# Designing a nanobody against cytochrome c

Our target is cytochrome c from Gammaproteobacteria: MKLKTILNPGWVVALGLAVSAFAGSAQAADPRAGAKFYNMHCASCHGTRGKPRMPGVPDFSRGEALFRADSDLIRSIESGQGVMPAFRGLLSTYEMLDVIAYLRTLR

Our starting nanobody, numbered sequentially along its chain, is: EVQLVESGGGLVQPGGSLRLSCAASGRTYSIKDVGWFRQAPGKGRELVASINLINGDTYYPDSVEGRFTISRDNAKRMVYLQMNSLRAEDTAVYYCAALALRPRGGYDVYWGQGTQVTVSS

Predicted complex (target, then binder):
């Protein structure tokens, strides 16, 4: 969709990017940002680089619990699962996608 | 966008072996991982093997480790499951599944239709 041209003083007028979200540039999920969010919110239970120290927690370095579509993983993060707390309202959907992208690098 | 077809199921005696095949077509370059799942009557689907097609890393749960081996032939777009030392409790429908990158980002899972494996005297 756009961006090189949008720099608008006239961005209010450039309706075609109202949510800039627009029109054409989806930001790809960023596994480096995901690692930061993971370390801040997830690593205490899931371990650094996905190797847990507690029983019953999946080992992401072995791919446990990760053979699932991104939308299914987002639902689990948003709503929580078992002893895992819900993160709706604490992480945005974009931050959850970044975390998932990071998890996909661990195996 | 990705289609998967399993083959190779059948009836086999306990202690026997069987090799399943999963043929992938469509946007096969987008597939990151392939997994084999099984579903016995009245139970949920259970992952029994997976392989990362980029680096070759594999995973097996304890219930099949040492008996099942997943392998790939990227040129033929095939993934195989070699099942040895089969037991009655391995009786299930076996499905292959692909974790594949969507064109606009993010991953989806695609499923085959399944192939029956029956281990019986």
């Amino acid at each position: 969709m756009k961006l090189k041209t949008i720099l608008n003083p006239g961005w209010v007028v450039a309706l075609g990017l109202a949510v800039s979200a627009f029109a054409g540039s989806a930001q790809a999920a960023d596994p480096r940002a995901g690692a930061k969010f993971y370390n801040m919110h997830c690593a205490s239970c899931h371990g650094t680089r996905g190797k847990p120290r507690m029983p019953g927690v999946p080992d992401f370095s072995r791919g446990e619990a990760l053979f699932r579509a991104d939308s299914d993983l987002i639902r689990s993060i948003e709503s929580g699962q078992g002893v895992m707390p819900a993160f709706r309202g604490l992480l945005s959907t974009y931050e959850m996608l970044d975390v998932i992208a990071y998890l996909r690098t661990l195996r | 966008e990705v289609q998967l077809v399993e083959s190779g199921g059948g009836l086999v005696q306990p202690g026997g072996s069987l090799r399943l095949s999963c043929a992938a077509s469509g946007r096969t370059y987008s597939i990151k991982d392939v997994g084999w799942f099984r579903q016995a009557p009245g139970k949920g689907r259970e992952l029994v093997a997976s392989i990362n097609l980029i680096n070759g890393d594999t995973y097996y749960p304890d219930s099949v480790e040492g008996r099942f081996t997943i392998s790939r032939d990227n040129a033929k777009r095939m993934v195989y499951l070699q099942m040895n030392s089969l037991r009655a409790e391995d009786t299930a429908v076996y499905y292959c599944a692909a974790l594949a990158l969507r064109p606009r980002g993010g991953y989806d899972v695609y499923w085959g239709q399944g192939t029956q494996v029956t281990v019986s005297s």

Every structure and binding effect here comes from computation, not from measurement.

## The loops facing target Arg104 and Arg107

We begin with Asn52Ser in the nanobody's CDR2, and predicted affinity is lower. Asn52 hydrogen-bonds to the backbone of target Arg107, while serine finds no lasting partner. Binder Tyr59 also trades its packing against target Glu64 for a hydrogen bond to target Arg62.

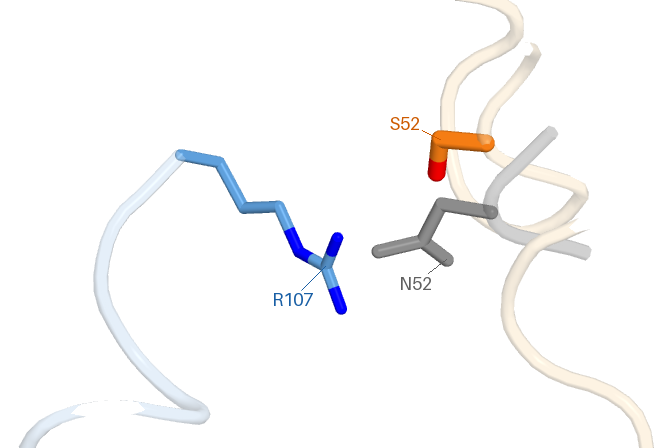
Asn52Ser beside target Arg107, with the old side chain gray, the new one orange and the target blue. Each close-up shows one of several predicted models, with close polar atoms joined by dashes; the description keeps to bonds found in a majority of the models.

Round two combines Asp33Trp, Asn52Glu, Asp57Tyr and Leu99Asp, and predicted affinity is far lower. Originally, binder Asp33 forms a salt bridge with target Arg107 and joins binder Leu99 against target Phe67. The variant cannot be placed reliably. Losing that bridge and putting a charge beside an aromatic ring are both plausible costs.

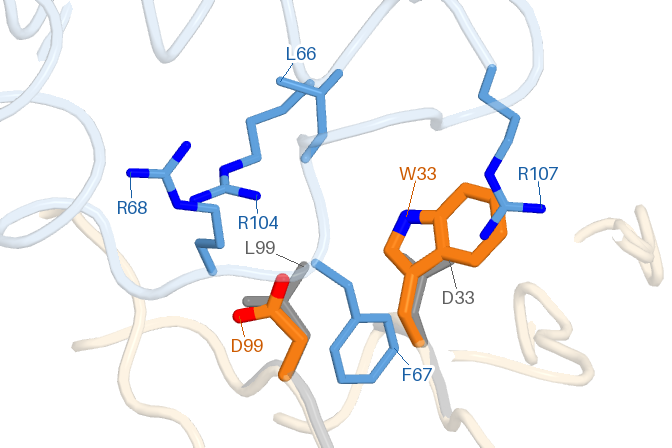
Asp33Trp and Leu99Asp, laid onto the earlier pose, with target Leu66, Phe67, Arg68, Arg104 and Arg107.

Next, Thr58Val with Tyr107Arg is predicted to be strongly deleterious. Binder Thr58 only grazes the target, but binder Tyr107 hydrogen-bonds through its backbone to target Asp70 and lies against target Arg104. An arginine there might be repelled, though we have no dependable pose to check.

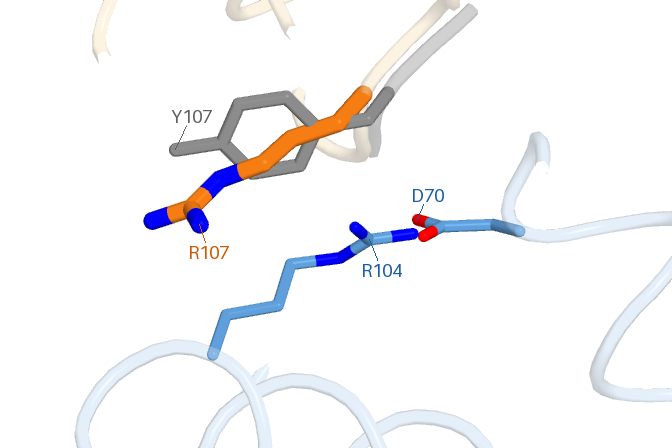
Tyr107Arg with target Asp70 and Arg104.

Round four, still from the starting sequence, is Asn52Ala, and predicted affinity is higher. Alanine gives up the hydrogen bond to target Arg107 and merely brushes that residue. Serine loses the same bond with the opposite outcome, so the bond cannot explain both results. Perhaps this spot prefers a small nonpolar group. We carry Ala52 forward.

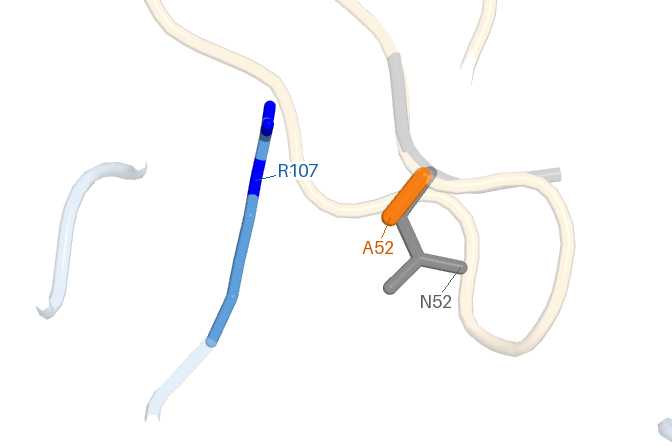
Asn52Ala near target Arg107, with the old binder laid onto the new pose.

On that background, Lys32Val in CDR1 lowers predicted affinity. The lysine hydrogen-bonds to the backbone of target Arg104. Valine, short and nonpolar, makes no stable contact, and the binder shifts. Either change could contribute.

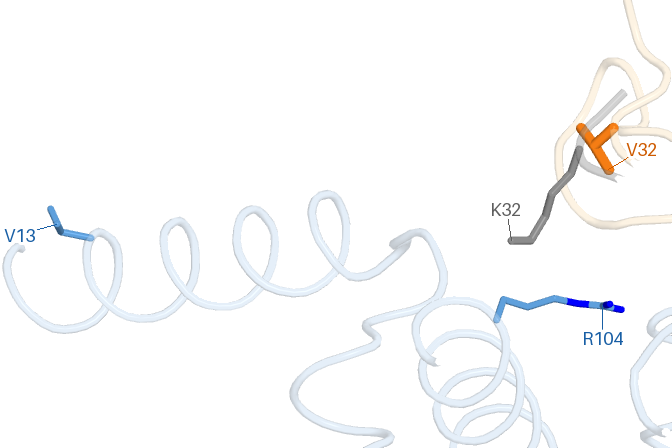
Lys32Val with target Val13 and Arg104.

Round six brings Lys32Ile, Asp33Glu, Leu53Thr and Gly106Leu, which together are predicted to be beneficial. Ile32 also gives up the bond to target Arg104, and position 53 has no steady contact before or after. Glu33 preserves the packing on target Phe67 and the salt bridge to target Arg107. In CDR3, where glycine hardly reaches target Asp70, Leu106 rests against both Asp70 and target Leu97.

The pose shifts too: binder Leu47 meets target Gly63 and Glu64, while binder Ser50 leaves target Phe67 and binder Tyr59 leaves Glu64. The added leucine packing may outweigh these losses, but no mutation is isolated. All four enter the best design so far.

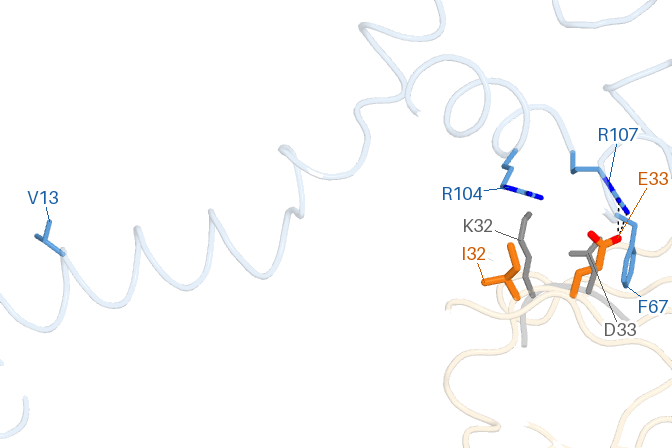
Asp33Glu and Lys32Ile with target Val13, Phe67, Arg104 and Arg107.

## Target Phe67 and the periphery

Now we take Ser50Tyr, Ala98Gly, Leu99Phe and Asp108Glu, and predicted affinity falls sharply. Beforehand, binder Ser50 hydrogen-bonds to target Arg107, and binder Leu99 sits against target Phe67 and Arg104. The other two positions make only glancing contact. No reliable pose emerges, possibly because the new rings crowd the interface.

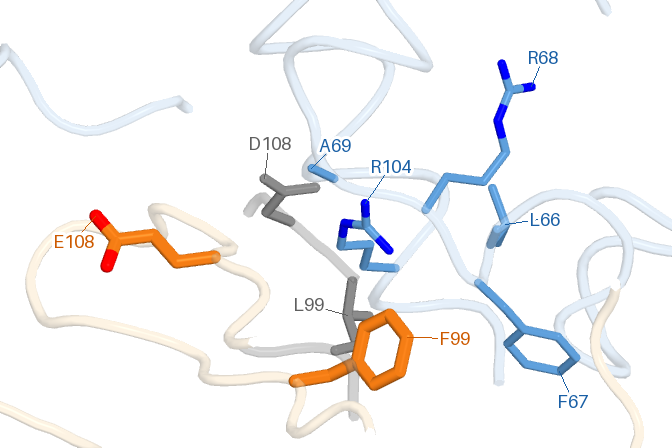
Leu99Phe and Asp108Glu with target Leu66, Phe67, Arg68, Ala69 and Arg104.

Tyr29Asp, in round eight, is predicted to be neutral. Neither residue at this CDR1 position steadily engages the target, which probably explains why such different chemistry matters so little. We keep Tyr29.

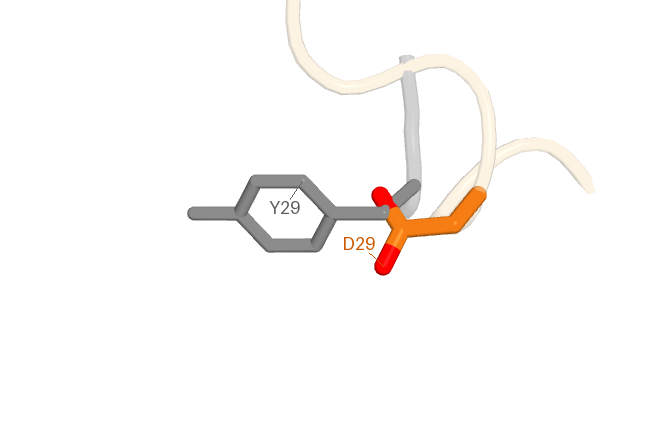
Tyr29Asp, with no target residue close enough to draw.

## The target's Arg62 and Asp70 regions

Round nine pairs Tyr59Arg with Arg102Ser, and predicted affinity is higher. Binder Tyr59 rests on target Arg62 and Gly63. Arginine hydrogen-bonds to both their backbones and packs against Arg62 and target Glu64, despite the like charge of target Arg107 nearby. Binder Asp57 gains a salt bridge to Arg62 and binder Ala52 settles against Arg107, while binder Leu47 loses its contacts.

Position 102 has no steady partner either way, so Arg59 is the likelier contributor, although it is not tested alone. Both mutations join the best design so far.

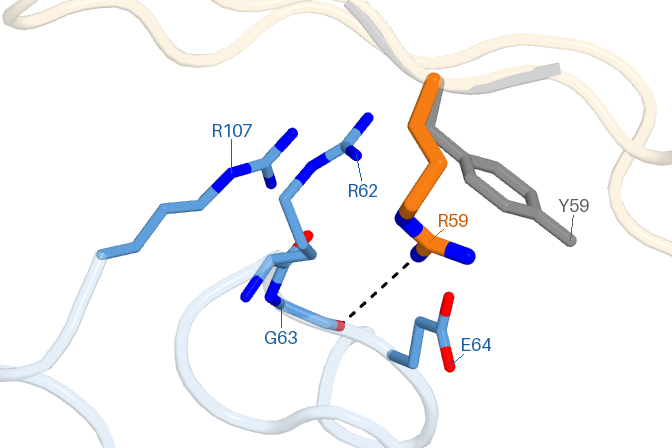
Tyr59Arg with target Arg62, Gly63, Glu64 and Arg107, the old binder laid onto the new pose.

From there, Arg59Leu, Ala97Thr, Leu106Phe and Tyr107Phe give a far lower predicted affinity. Leu59 leans on target Arg107 but cannot supply arginine's hydrogen bonds. Phe106 keeps target Leu97 and loses target Asp70, while Thr97 and Phe107 retain their predecessors' contacts. The binder's Ala52 packing and its Asp57 bridge to target Arg62 disappear, and new contacts from binder Glu33 and Asp62 apparently do not compensate.

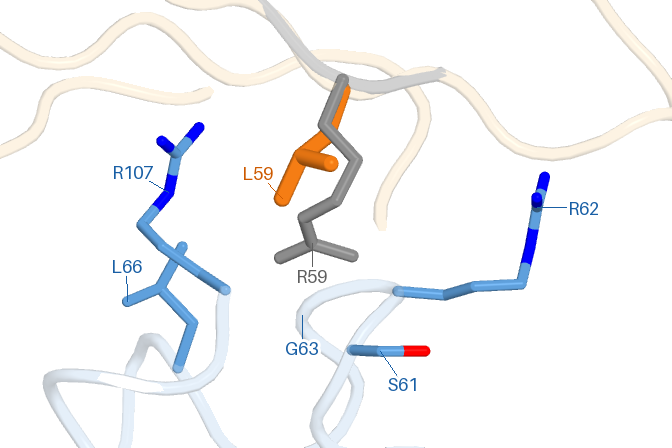
Arg59Leu with target Ser61, Arg62, Gly63, Leu66 and Arg107, the old binder laid onto the new pose.

In round eleven, Leu106Ile with Tyr107Asn is predicted to be deleterious. The local contacts do not tell us why: all survive, and asparagine even adds a hydrogen bond to target Asp70. The cost may lie over in CDR2, where the same Ala52 and Asp57 contacts are lost.

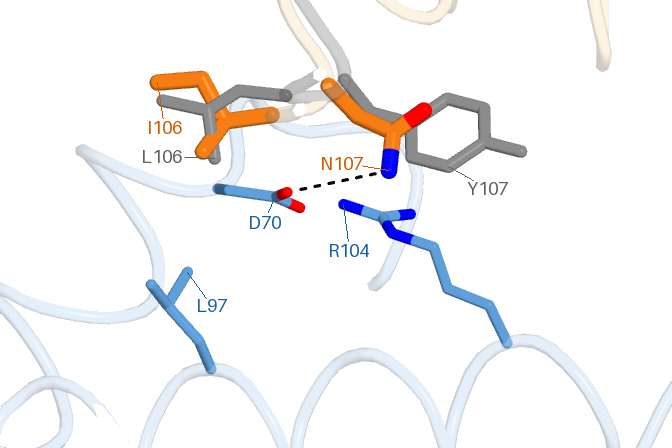
Tyr107Asn and Leu106Ile with target Asp70, Leu97 and Arg104.

## Around target Arg107 and Leu97

Round twelve is Glu33Asn alone, and predicted affinity is much lower. Asparagine still lies against target Phe67, but a neutral amide cannot form the salt bridge to target Arg107. Those Ala52 and Asp57 contacts go again, and binder Arg59 moves a hydrogen bond from the backbone of target Arg62 to that of Ser61. We can infer that the negative charge helps anchor this region.

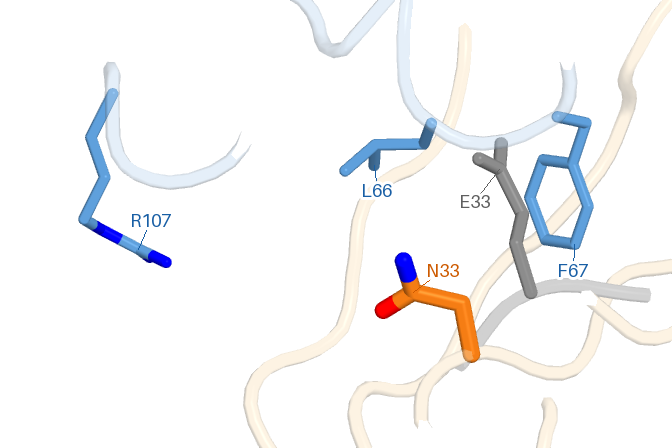
Glu33Asn with target Leu66, Phe67 and Arg107.

Ala52Asn and Leu106Gly then restore two starting residues, a change predicted to be strongly deleterious. It removes the side chains that meet target Arg107, Asp70 and Leu97, and the binder's placement becomes uncertain. That fits the earlier gains, without telling us which position matters more.

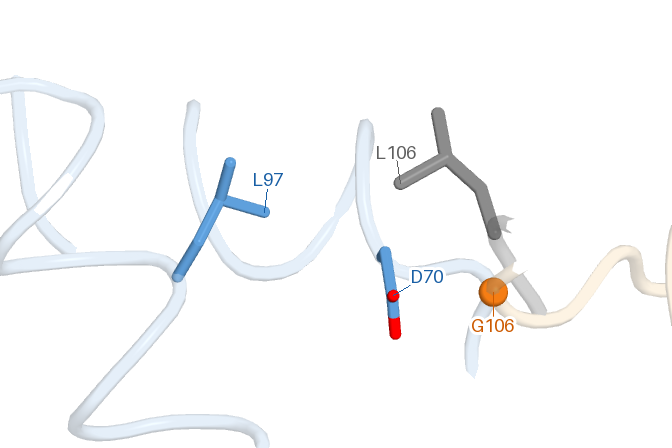
Leu106Gly with target Asp70 and Leu97.

## The surface of target Phe67 and Arg104

With Arg59Tyr and Leu99Trp, predicted affinity is far lower than for the best design so far. Tyrosine lacks the guanidinium group suited to the target backbone at Arg62 and Gly63, and tryptophan may be too large for leucine's place against target Phe67 and Arg104. Without a trustworthy pose, both remain inferences.

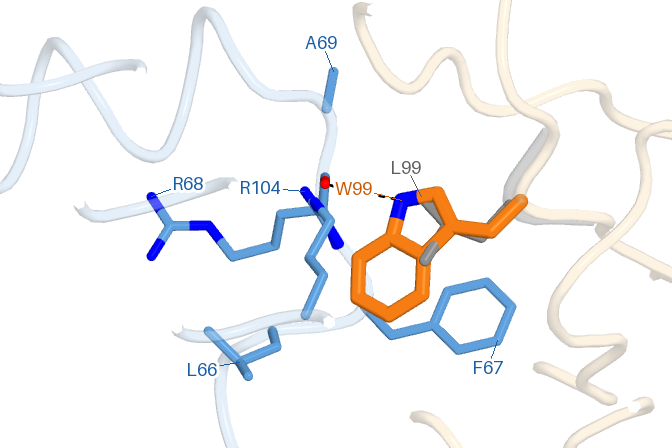
Leu99Trp with target Leu66, Phe67, Arg68, Ala69 and Arg104.

Round fifteen, Asp57Arg with Leu99Asn, lowers predicted affinity. Reversing the charge at binder position 57 removes salt bridges to target Arg62 and Arg107, leaving a new hydrogen bond to the backbone of target Ser61. Binder Arg59 loses its hydrogen bonds and Ala52 its packing. Asn99 still touches target Phe67, and swaps packing on target Arg104 for a hydrogen bond. The disrupted CDR2 contacts probably contribute.

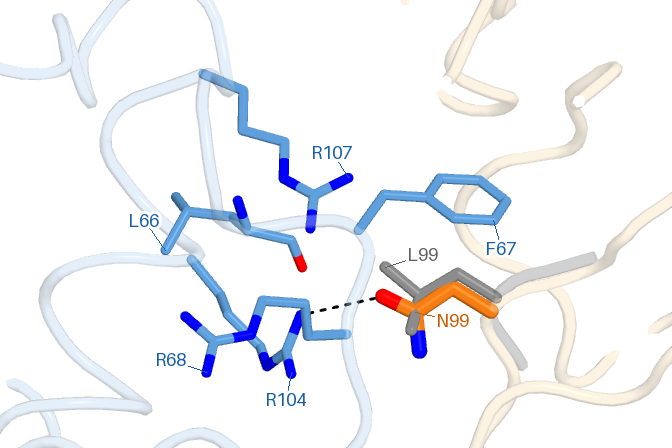
Leu99Asn with target Leu66, Phe67, Arg68, Arg104 and Arg107.

Leu99Phe by itself is predicted to be strongly deleterious. Leucine fits against target Phe67 and Arg104, whereas phenylalanine yields no convincing pose. Both are hydrophobic, so size and shape seem to matter here, and this mutation could be enough to explain round seven.

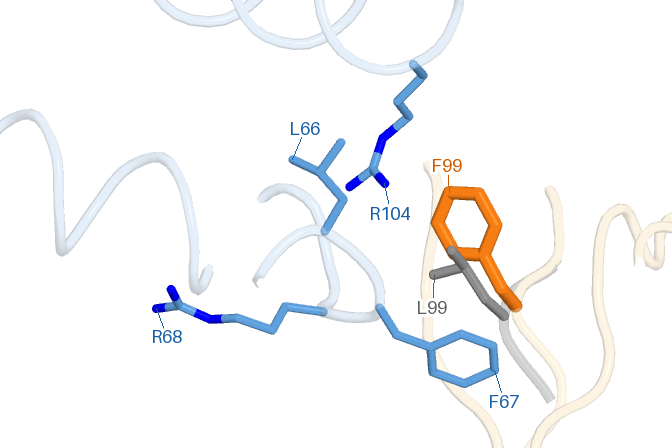
Leu99Phe with target Leu66, Phe67, Arg68 and Arg104.

Round seventeen combines Glu33Lys and Tyr107Leu, and predicted affinity drops steeply. Binder Leu107 preserves tyrosine's contacts with target Asp70 and Arg104. Lys33 stays against target Phe67 but cannot pair with target Arg107, and binder Ala52, Asp57 and Arg59 each lose contacts. Given Glu33Asn, the missing acid is the likelier cause.

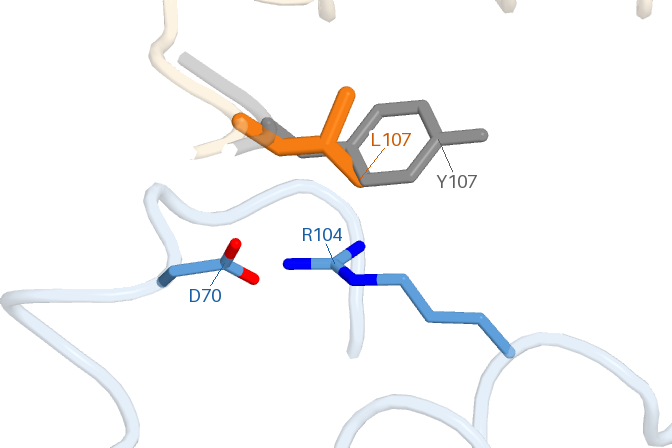
Tyr107Leu with target Asp70 and Arg104.

## The whole interface

Our best design overall comes from round nine, and carries Lys32Ile, Asp33Glu, Asn52Ala, Leu53Thr, Tyr59Arg, Arg102Ser and Gly106Leu. Its predicted affinity is far higher than at the start, and its interface is modelled with confidence.

Its sequence is: EVQLVESGGGLVQPGGSLRLSCAASGRTYSIIEVGWFRQAPGKGRELVASIATINGDTRYPDSVEGRFTISRDNAKRMVYLQMNSLRAEDTAVYYCAALALSPRGLYDVYWGQGTQVTVSS

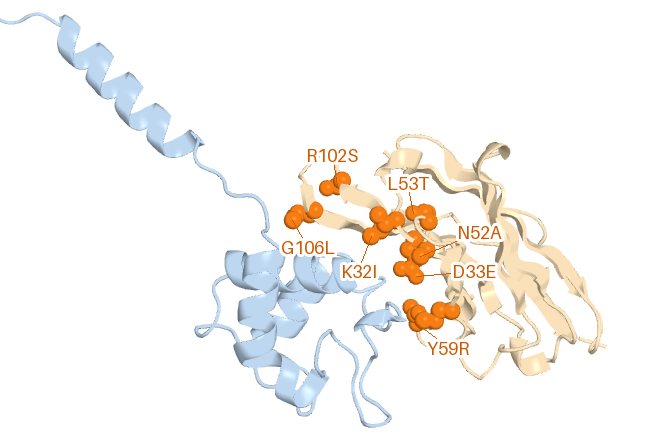
The final complex, with the target pale blue, the binder pale orange and side chains that differ from the start as orange spheres.

So what does this target want? The predictions favor a close fit around its Phe67, supplied by binder Glu33, Phe37, Ser50, Ala97, Leu99 and Val109. They favor acids at binder positions 33 and 57 to pair with target Arg107, with Asp57 also reaching target Arg62. Nearby, they prefer alanine at binder position 52 and, on evidence from combined mutations, arginine at 59 to hydrogen-bond to the target backbone.

In CDR3, the favored design has Leu106 against target Asp70 and Leu97, and keeps Tyr107, which lies on target Arg104 while its backbone holds Asp70. On the binder, the predictions argue against removing or reversing either acid, putting serine or asparagine at 52, and replacing Leu99 with an aromatic ring.